# A minibinder against a bacterial four-helix bundle protein

The starting design was an 87-residue helical minibinder that lay against its target, a bacterial four-helix bundle protein, mainly through its first helix, the following loop and its fourth helix.

Target sequence: MNKIRSYRDLEVYQRSYKLSVIVCTKIVFKLPAEEKFDLVDQLRRSSKAIPRLIAEGFGKKHQKKGFQKYLDDALAEDNETVVSLCHVRDIYSGYVNKDSVQKIIEEYEIIGKQIYKLKQSWDKFC

Starting binder sequence: SPETEEELIDDIEFLLMKVGDGSIKTREELKKQQLEAFERLLEENVDDPESVKFLKEMKEEFVKIVDENPDLTPEEVQLRFVKIVRQ

Structure prediction before any mutation:
Amino acid sequence: MNKIRSYRDLEVYQRSYKLSVIVCTKIVFKLPAEEKFDLVDQLRRSSKAIPRLIAEGFGKKHQKKGFQKYLDDALAEDNETVVSLCHVRDIYSGYVNKDSVQKIIEEYEIIGKQIYKLKQSWDKFC
Amino acid sequence: SPETEEELIDDIEFLLMKVGDGSIKTREELKKQQLEAFERLLEENVDDPESVKFLKEMKEEFVKIVDENPDLTPEEVQLRFVKIVRQ
């Protein structure tokens, strides 16, 4: 049993994973067809990348800058996800519940802070 | 033993990750989880008196850091503690 030392026990992983499911199943579905290969594709890719990059970085954390590199990439995907969701909120307010999208944006902003703080703490540890 | 020291450092690093990502928010939460980790390590090494002695000494050092330095954040506790363990 190795649950105390799993990426699955990190709140930042759990939150980003849960949000990626919400984005992919509830938000992108509401966008018009012209966004299928643009905002829909972008959001599906970037939101799913965040928990994946955290998990990959965890697996490489004992390599020099291994975790930090993947956390930087995850933060970049988080920023991209925030911008894309802002576009959903501001361009497609007639298709989505604006307040629901805003809540998701704020949750991704919290995730971004958690990723940054985790990276800073890990840099100091190493 | 070097293996026991490495296992303790692994626990310290994992709890630091939980502090960093927000899973552990308070000094009280950190203290509880670090002491639980010590209980597990002591049980795993019950047949190795040198490891038990080392773990008990490090546990005392950890508690001393927490109790004597009320202004340290959970992150600062773990960073200070790992420096002592690595000596």

All structures and binding effects described here were computed, and none was measured.

The binder's helix 1 ran from the target's Arg5, past Phe58 and Trp122, to Glu11 and Val12, with binder Met17 packed in the middle. Helix 4 lay along the target's Ser121, Lys124 and Phe125. Each trial made one swap in the baseline, meaning the best design up to that point.

## Helix 1 and the following loop

Trial 1, D10W, replaced a binder aspartate that formed a salt bridge with the target's Arg5. The swap was computed to be unfavorable. Tryptophan packed against the target's Arg5, Phe58 and Lys61, but that contact apparently did not repay placing a large ring where a small charged group had been.

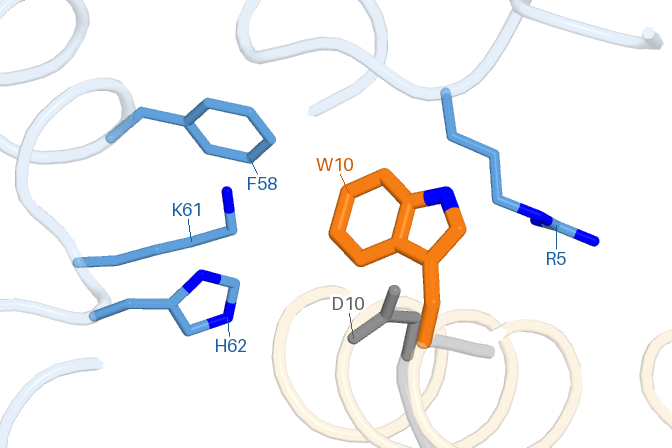
D10W beside the target's Arg5, Phe58, Lys61 and His62, with the old side chain gray, the new one orange and target residues blue. Throughout, dashed lines are the polar contacts of just the one model drawn; the text counts only contacts that most of the models share.

In trial 2, S23E changed the binder's loop serine, which hydrogen-bonded to the backbone of target Glu11. The computed effect was strongly unfavorable, and no reliable binding pose emerged. Glutamate probably could not reproduce the short hydroxyl's bond, and it would bring negative charge toward an acidic stretch of the target.

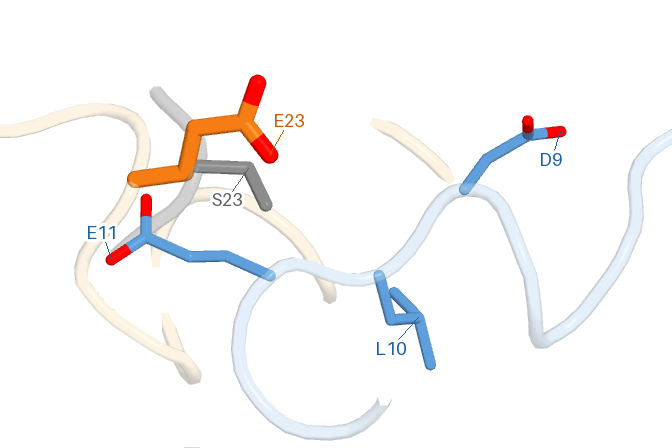
S23E near the target's Asp9, Leu10 and Glu11.

Next door, binder Gly22 only grazed the target's Glu11 and Gln114. G22Y, in trial 3, was computed to be highly unfavorable. The complex could not be modelled with confidence, perhaps because the turn needs glycine's backbone freedom or has no room for a ring.

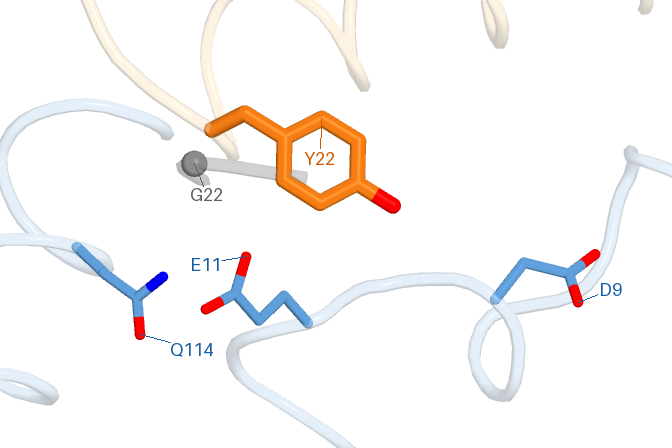
G22Y with the target's Asp9, Glu11 and Gln114.

Trial 4 made I12S, at a binder isoleucine that just brushed target Phe125. This came out as strongly unfavorable in the computation, leaving no dependable pose. So light a contact hardly explains the loss; isoleucine may instead support the binder's own hydrophobic packing, which a small polar serine would weaken.

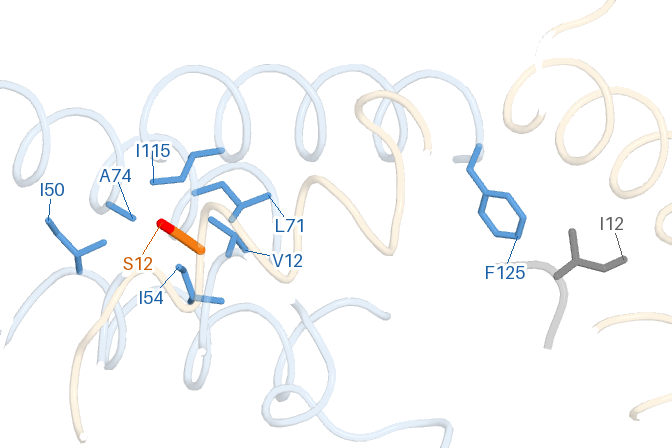
I12S laid onto the baseline's pose, with target residues including Val12, Ile115 and Phe125.

Binder Glu13 hydrogen-bonded to target His62 and packed against His62, Trp122 and Phe125. Shortening it with E13D in trial 5 was computed to be unfavorable. Aspartate still touched Trp122 and Phe125 but lost His62, although binder Glu7 gained a salt bridge to target Arg5. Since the charge was unchanged, reach was the likely problem.

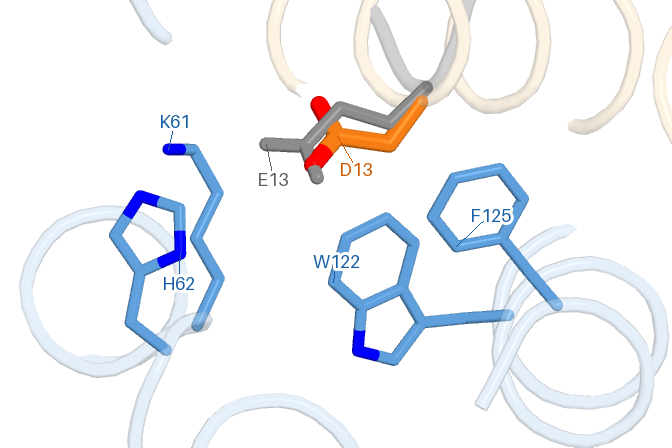
E13D among the target's Lys61, His62, Trp122 and Phe125.

Trial 6 introduced G20E where the binder's glycine lay lightly against the target's Gln114, Lys117, Leu118 and Ser121. The swap was computed to be very unfavorable, and the binder's placement became uncertain. The two helices probably approach too closely here to admit a glutamate, even with a target lysine nearby.

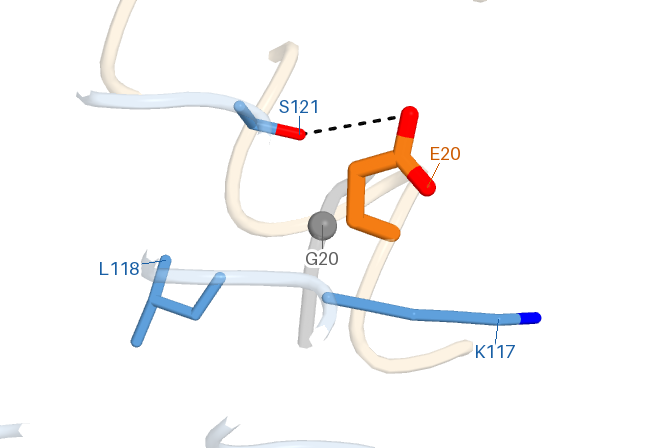
G20E facing the target's Lys117, Leu118 and Ser121.

F14V, in trial 7, removed a binder ring that packed on the target's Arg5, Asp9 and Phe58. It was computed to be about neutral, and the baseline stayed. Valine only skimmed those residues, while other contacts shifted: binder Glu13 gained a salt bridge to target Lys61, for example, and binder Asp10 lost its bridge to Arg5. Either the ring contributed little or the rearrangement compensated.

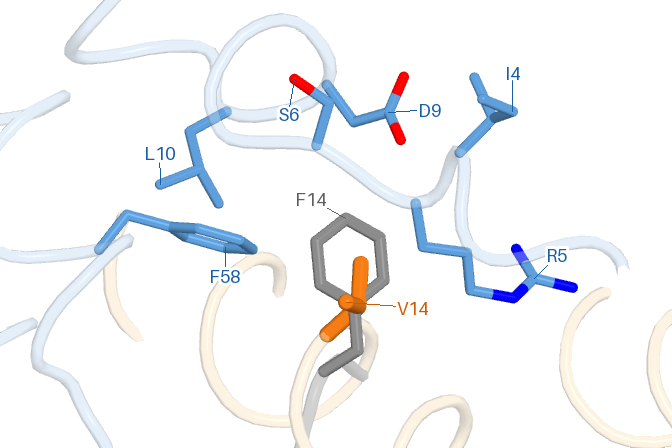
F14V near the target's Arg5, Asp9 and Phe58.

## Contacts around the target's C-terminal helix

On binder helix 4, Glu75 packed against and hydrogen-bonded to target Ser121, and formed a salt bridge with Lys124. Trial 8 reversed its charge with E75K, an unfavorable change by computation. Lysine kept the packing but lost both polar interactions and sat close to the like-charged Lys124, so repulsion probably contributed.

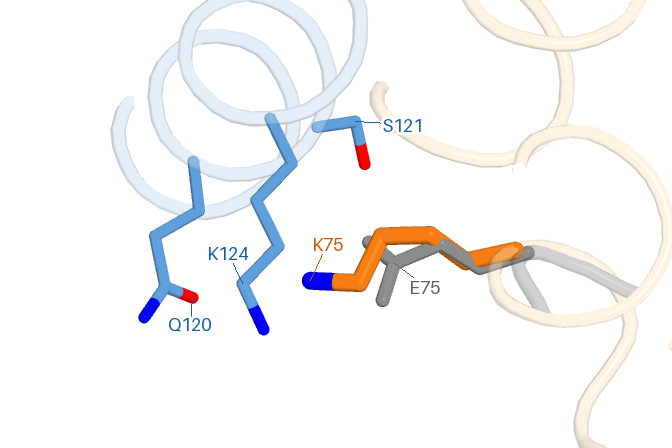
E75K beside the target's Gln120, Ser121 and Lys124.

Trial 9 returned to binder Glu13, with its contacts to the target's His62, Trp122 and Phe125, and made E13N. The computed result was unfavorable. Like aspartate, asparagine retained the two aromatic partners and lost His62, and a few contacts gained elsewhere did not compensate. That both shorter residues fell short, charged or not, suggested that glutamate's length mattered.

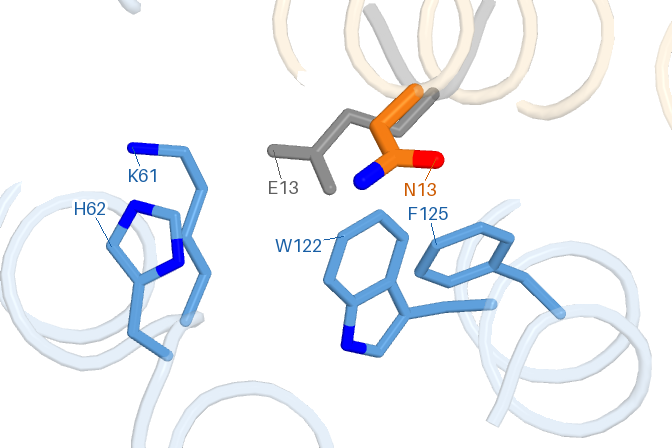
E13N with the target's Lys61, His62, Trp122 and Phe125.

## The target's N-terminal segment and Phe125

Trial 10 tested F14H at the binder phenylalanine resting on the target's Arg5, Asp9 and Phe58. The swap was computed to be favorable and became part of the baseline. Histidine packed on all three residues and added a hydrogen bond to Asp9. A polar ring plausibly suits this partly charged patch better than either phenylalanine or valine.

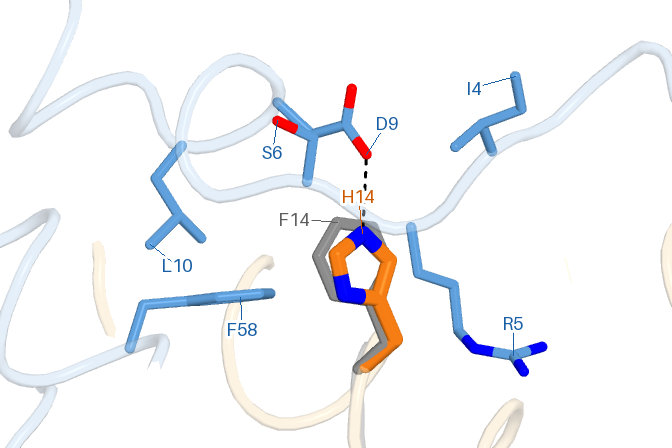
F14H against the target's Arg5, Asp9 and Phe58.

Binder Asp21 packed on the target's Leu10, Glu11, Val12 and Leu118. It also hydrogen-bonded to the backbone of Glu11 and Val12, and through its own backbone to Gln114. In trial 11, D21Y was computed to be severely unfavorable, with no trustworthy pose. A small carboxylate is well suited to accepting bonds from backbone amides, and tyrosine probably both broke that arrangement and crowded the site.

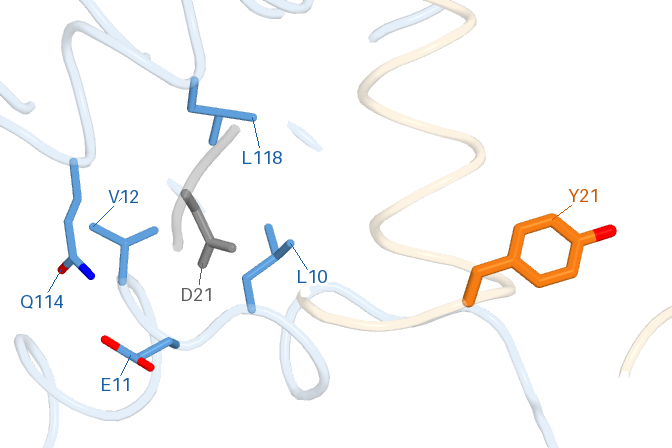
D21Y laid onto the baseline's pose, with the target's Leu10, Glu11, Val12, Gln114 and Leu118.

Trial 12, I12V, trimmed a methyl group from the binder isoleucine at the edge of target Phe125. Computation found it unfavorable, though less so than serine had been. Valine made no consistent contact with the target. The graded losses fit a position that needs hydrophobic bulk, possibly for the binder's own fold.

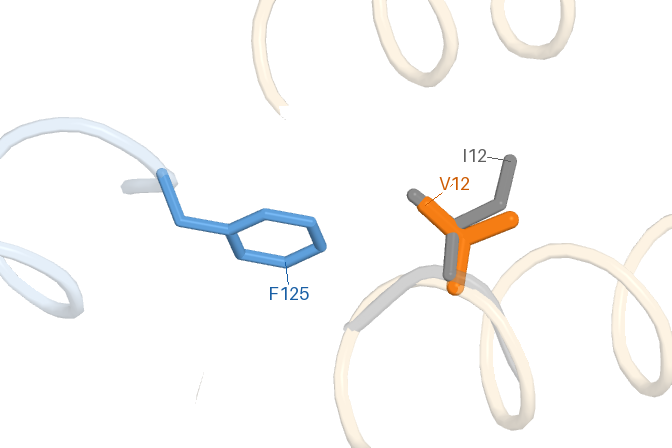
I12V near the target's Phe125.

## The basic residues flanking the interface

In the baseline that carried His14, binder Glu75 formed salt bridges with the target's Lys117 and Lys124 and hydrogen-bonded to Ser121. E75P, in trial 13, was computed to be unfavorable. Proline made only faint contact with Ser121. Together with the lysine result, this pointed to the value of an acid here, although proline may also have disturbed the helix.

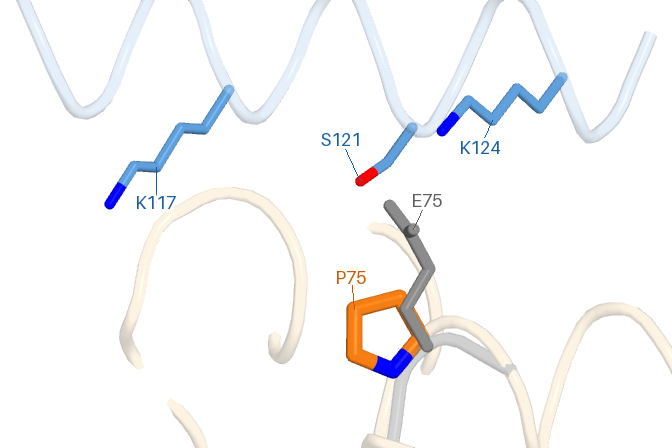
E75P with the target's Lys117, Ser121 and Lys124.

Trial 14 applied D11L to a binder aspartate that formed a salt bridge with target Arg5. The effect was computed as unfavorable. Leucine packed on Arg5, and neighboring binder Asp10 lost its own bridge to that residue. Nonpolar contact was apparently a poor substitute for charge pairing at this spot.

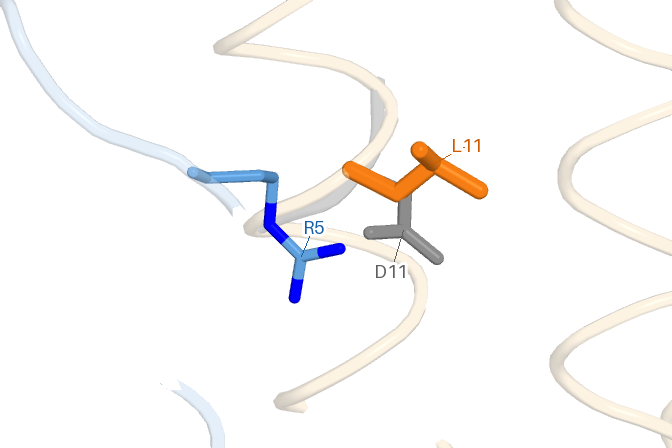
D11L beside the target's Arg5.

## Helices 1 and 4 near the target's Ser121

Binder Leu16 packed on the target's Ser121 and Phe125. Trial 15 made L16V, which was computed to be favorable and joined F14H in the baseline. Valine kept both contacts, binder Gly20 gained a backbone-to-backbone hydrogen bond with target Leu118, and binder Glu75 regained packing on Ser121. The smaller side chain may have let the helices settle closer, though the same two gains had appeared with D11L and so were not sufficient alone.

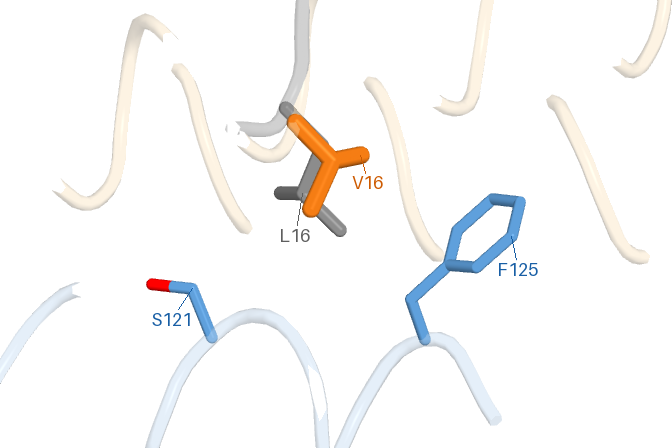
L16V against the target's Ser121 and Phe125.

Trial 16, Q78I, changed a glutamine on binder helix 4 that had no persistent contact with the target. The computed outcome was favorable, and the swap was kept. Isoleucine made no lasting contact either, while binder Glu7 and Asp10 lost salt bridges to target Arg5 and binder Glu75 lost its packing on Ser121. The contacts did not explain the gain; better packing within the binder is one possibility.

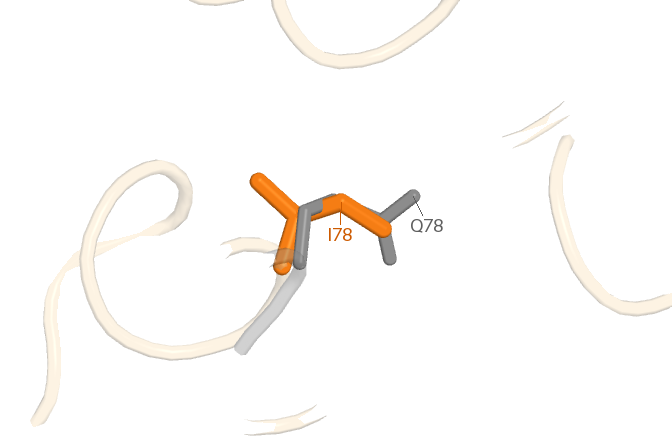
Q78I, with no target residue close enough to be drawn.

## What the predictions favor

The best design combined F14H, L16V and Q78I. It was computed to be far more favorable than the start, with a confidently predicted interface.

Final binder sequence: SPETEEELIDDIEHLVMKVGDGSIKTREELKKQQLEAFERLLEENVDDPESVKFLKEMKEEFVKIVDENPDLTPEEVILRFVKIVRQ

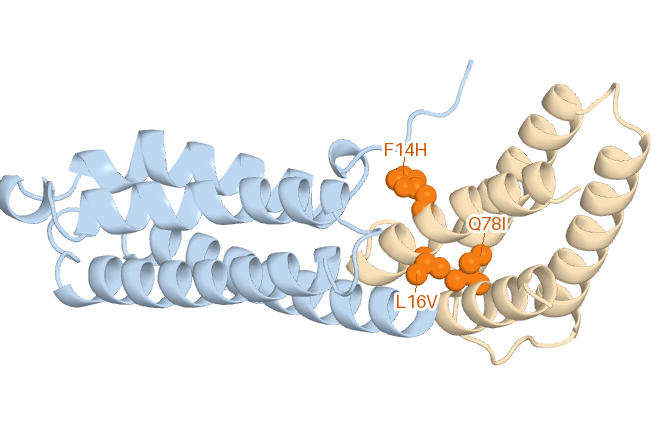
The whole final complex, with the target pale blue, the binder pale orange and the side chains that differ from the start as orange spheres.

Along binder helix 1, the predictions favored a glutamate at 13 long enough to reach target His62, a polar ring at 14 to bond with target Asp9, and a compact hydrophobic residue at 16. Binder Met17 remained packed among the target's Phe58, Lys61, Phe67, Leu118 and Trp122, while binder Leu79, Val82 and Arg86 covered target Phe125, although none of these binder positions was varied.

The most sensitive stretch was the binder's Gly20, Asp21, Gly22 and Ser23, where small residues met the target closely and the aspartate and serine bonded to its backbone. Glutamate was preferred at binder position 75, facing the target's Lys117 and Lys124, and isoleucine at 12 and 78 despite little or no target contact. The aspartates at binder positions 10 and 11 fared better than the hydrophobic replacements tried, though their salt bridges did not persist in the final model.

The predictions argued against adding bulk at binder positions 20 to 23, shortening the side chains at 12 or 13, and placing a positive charge or proline at 75.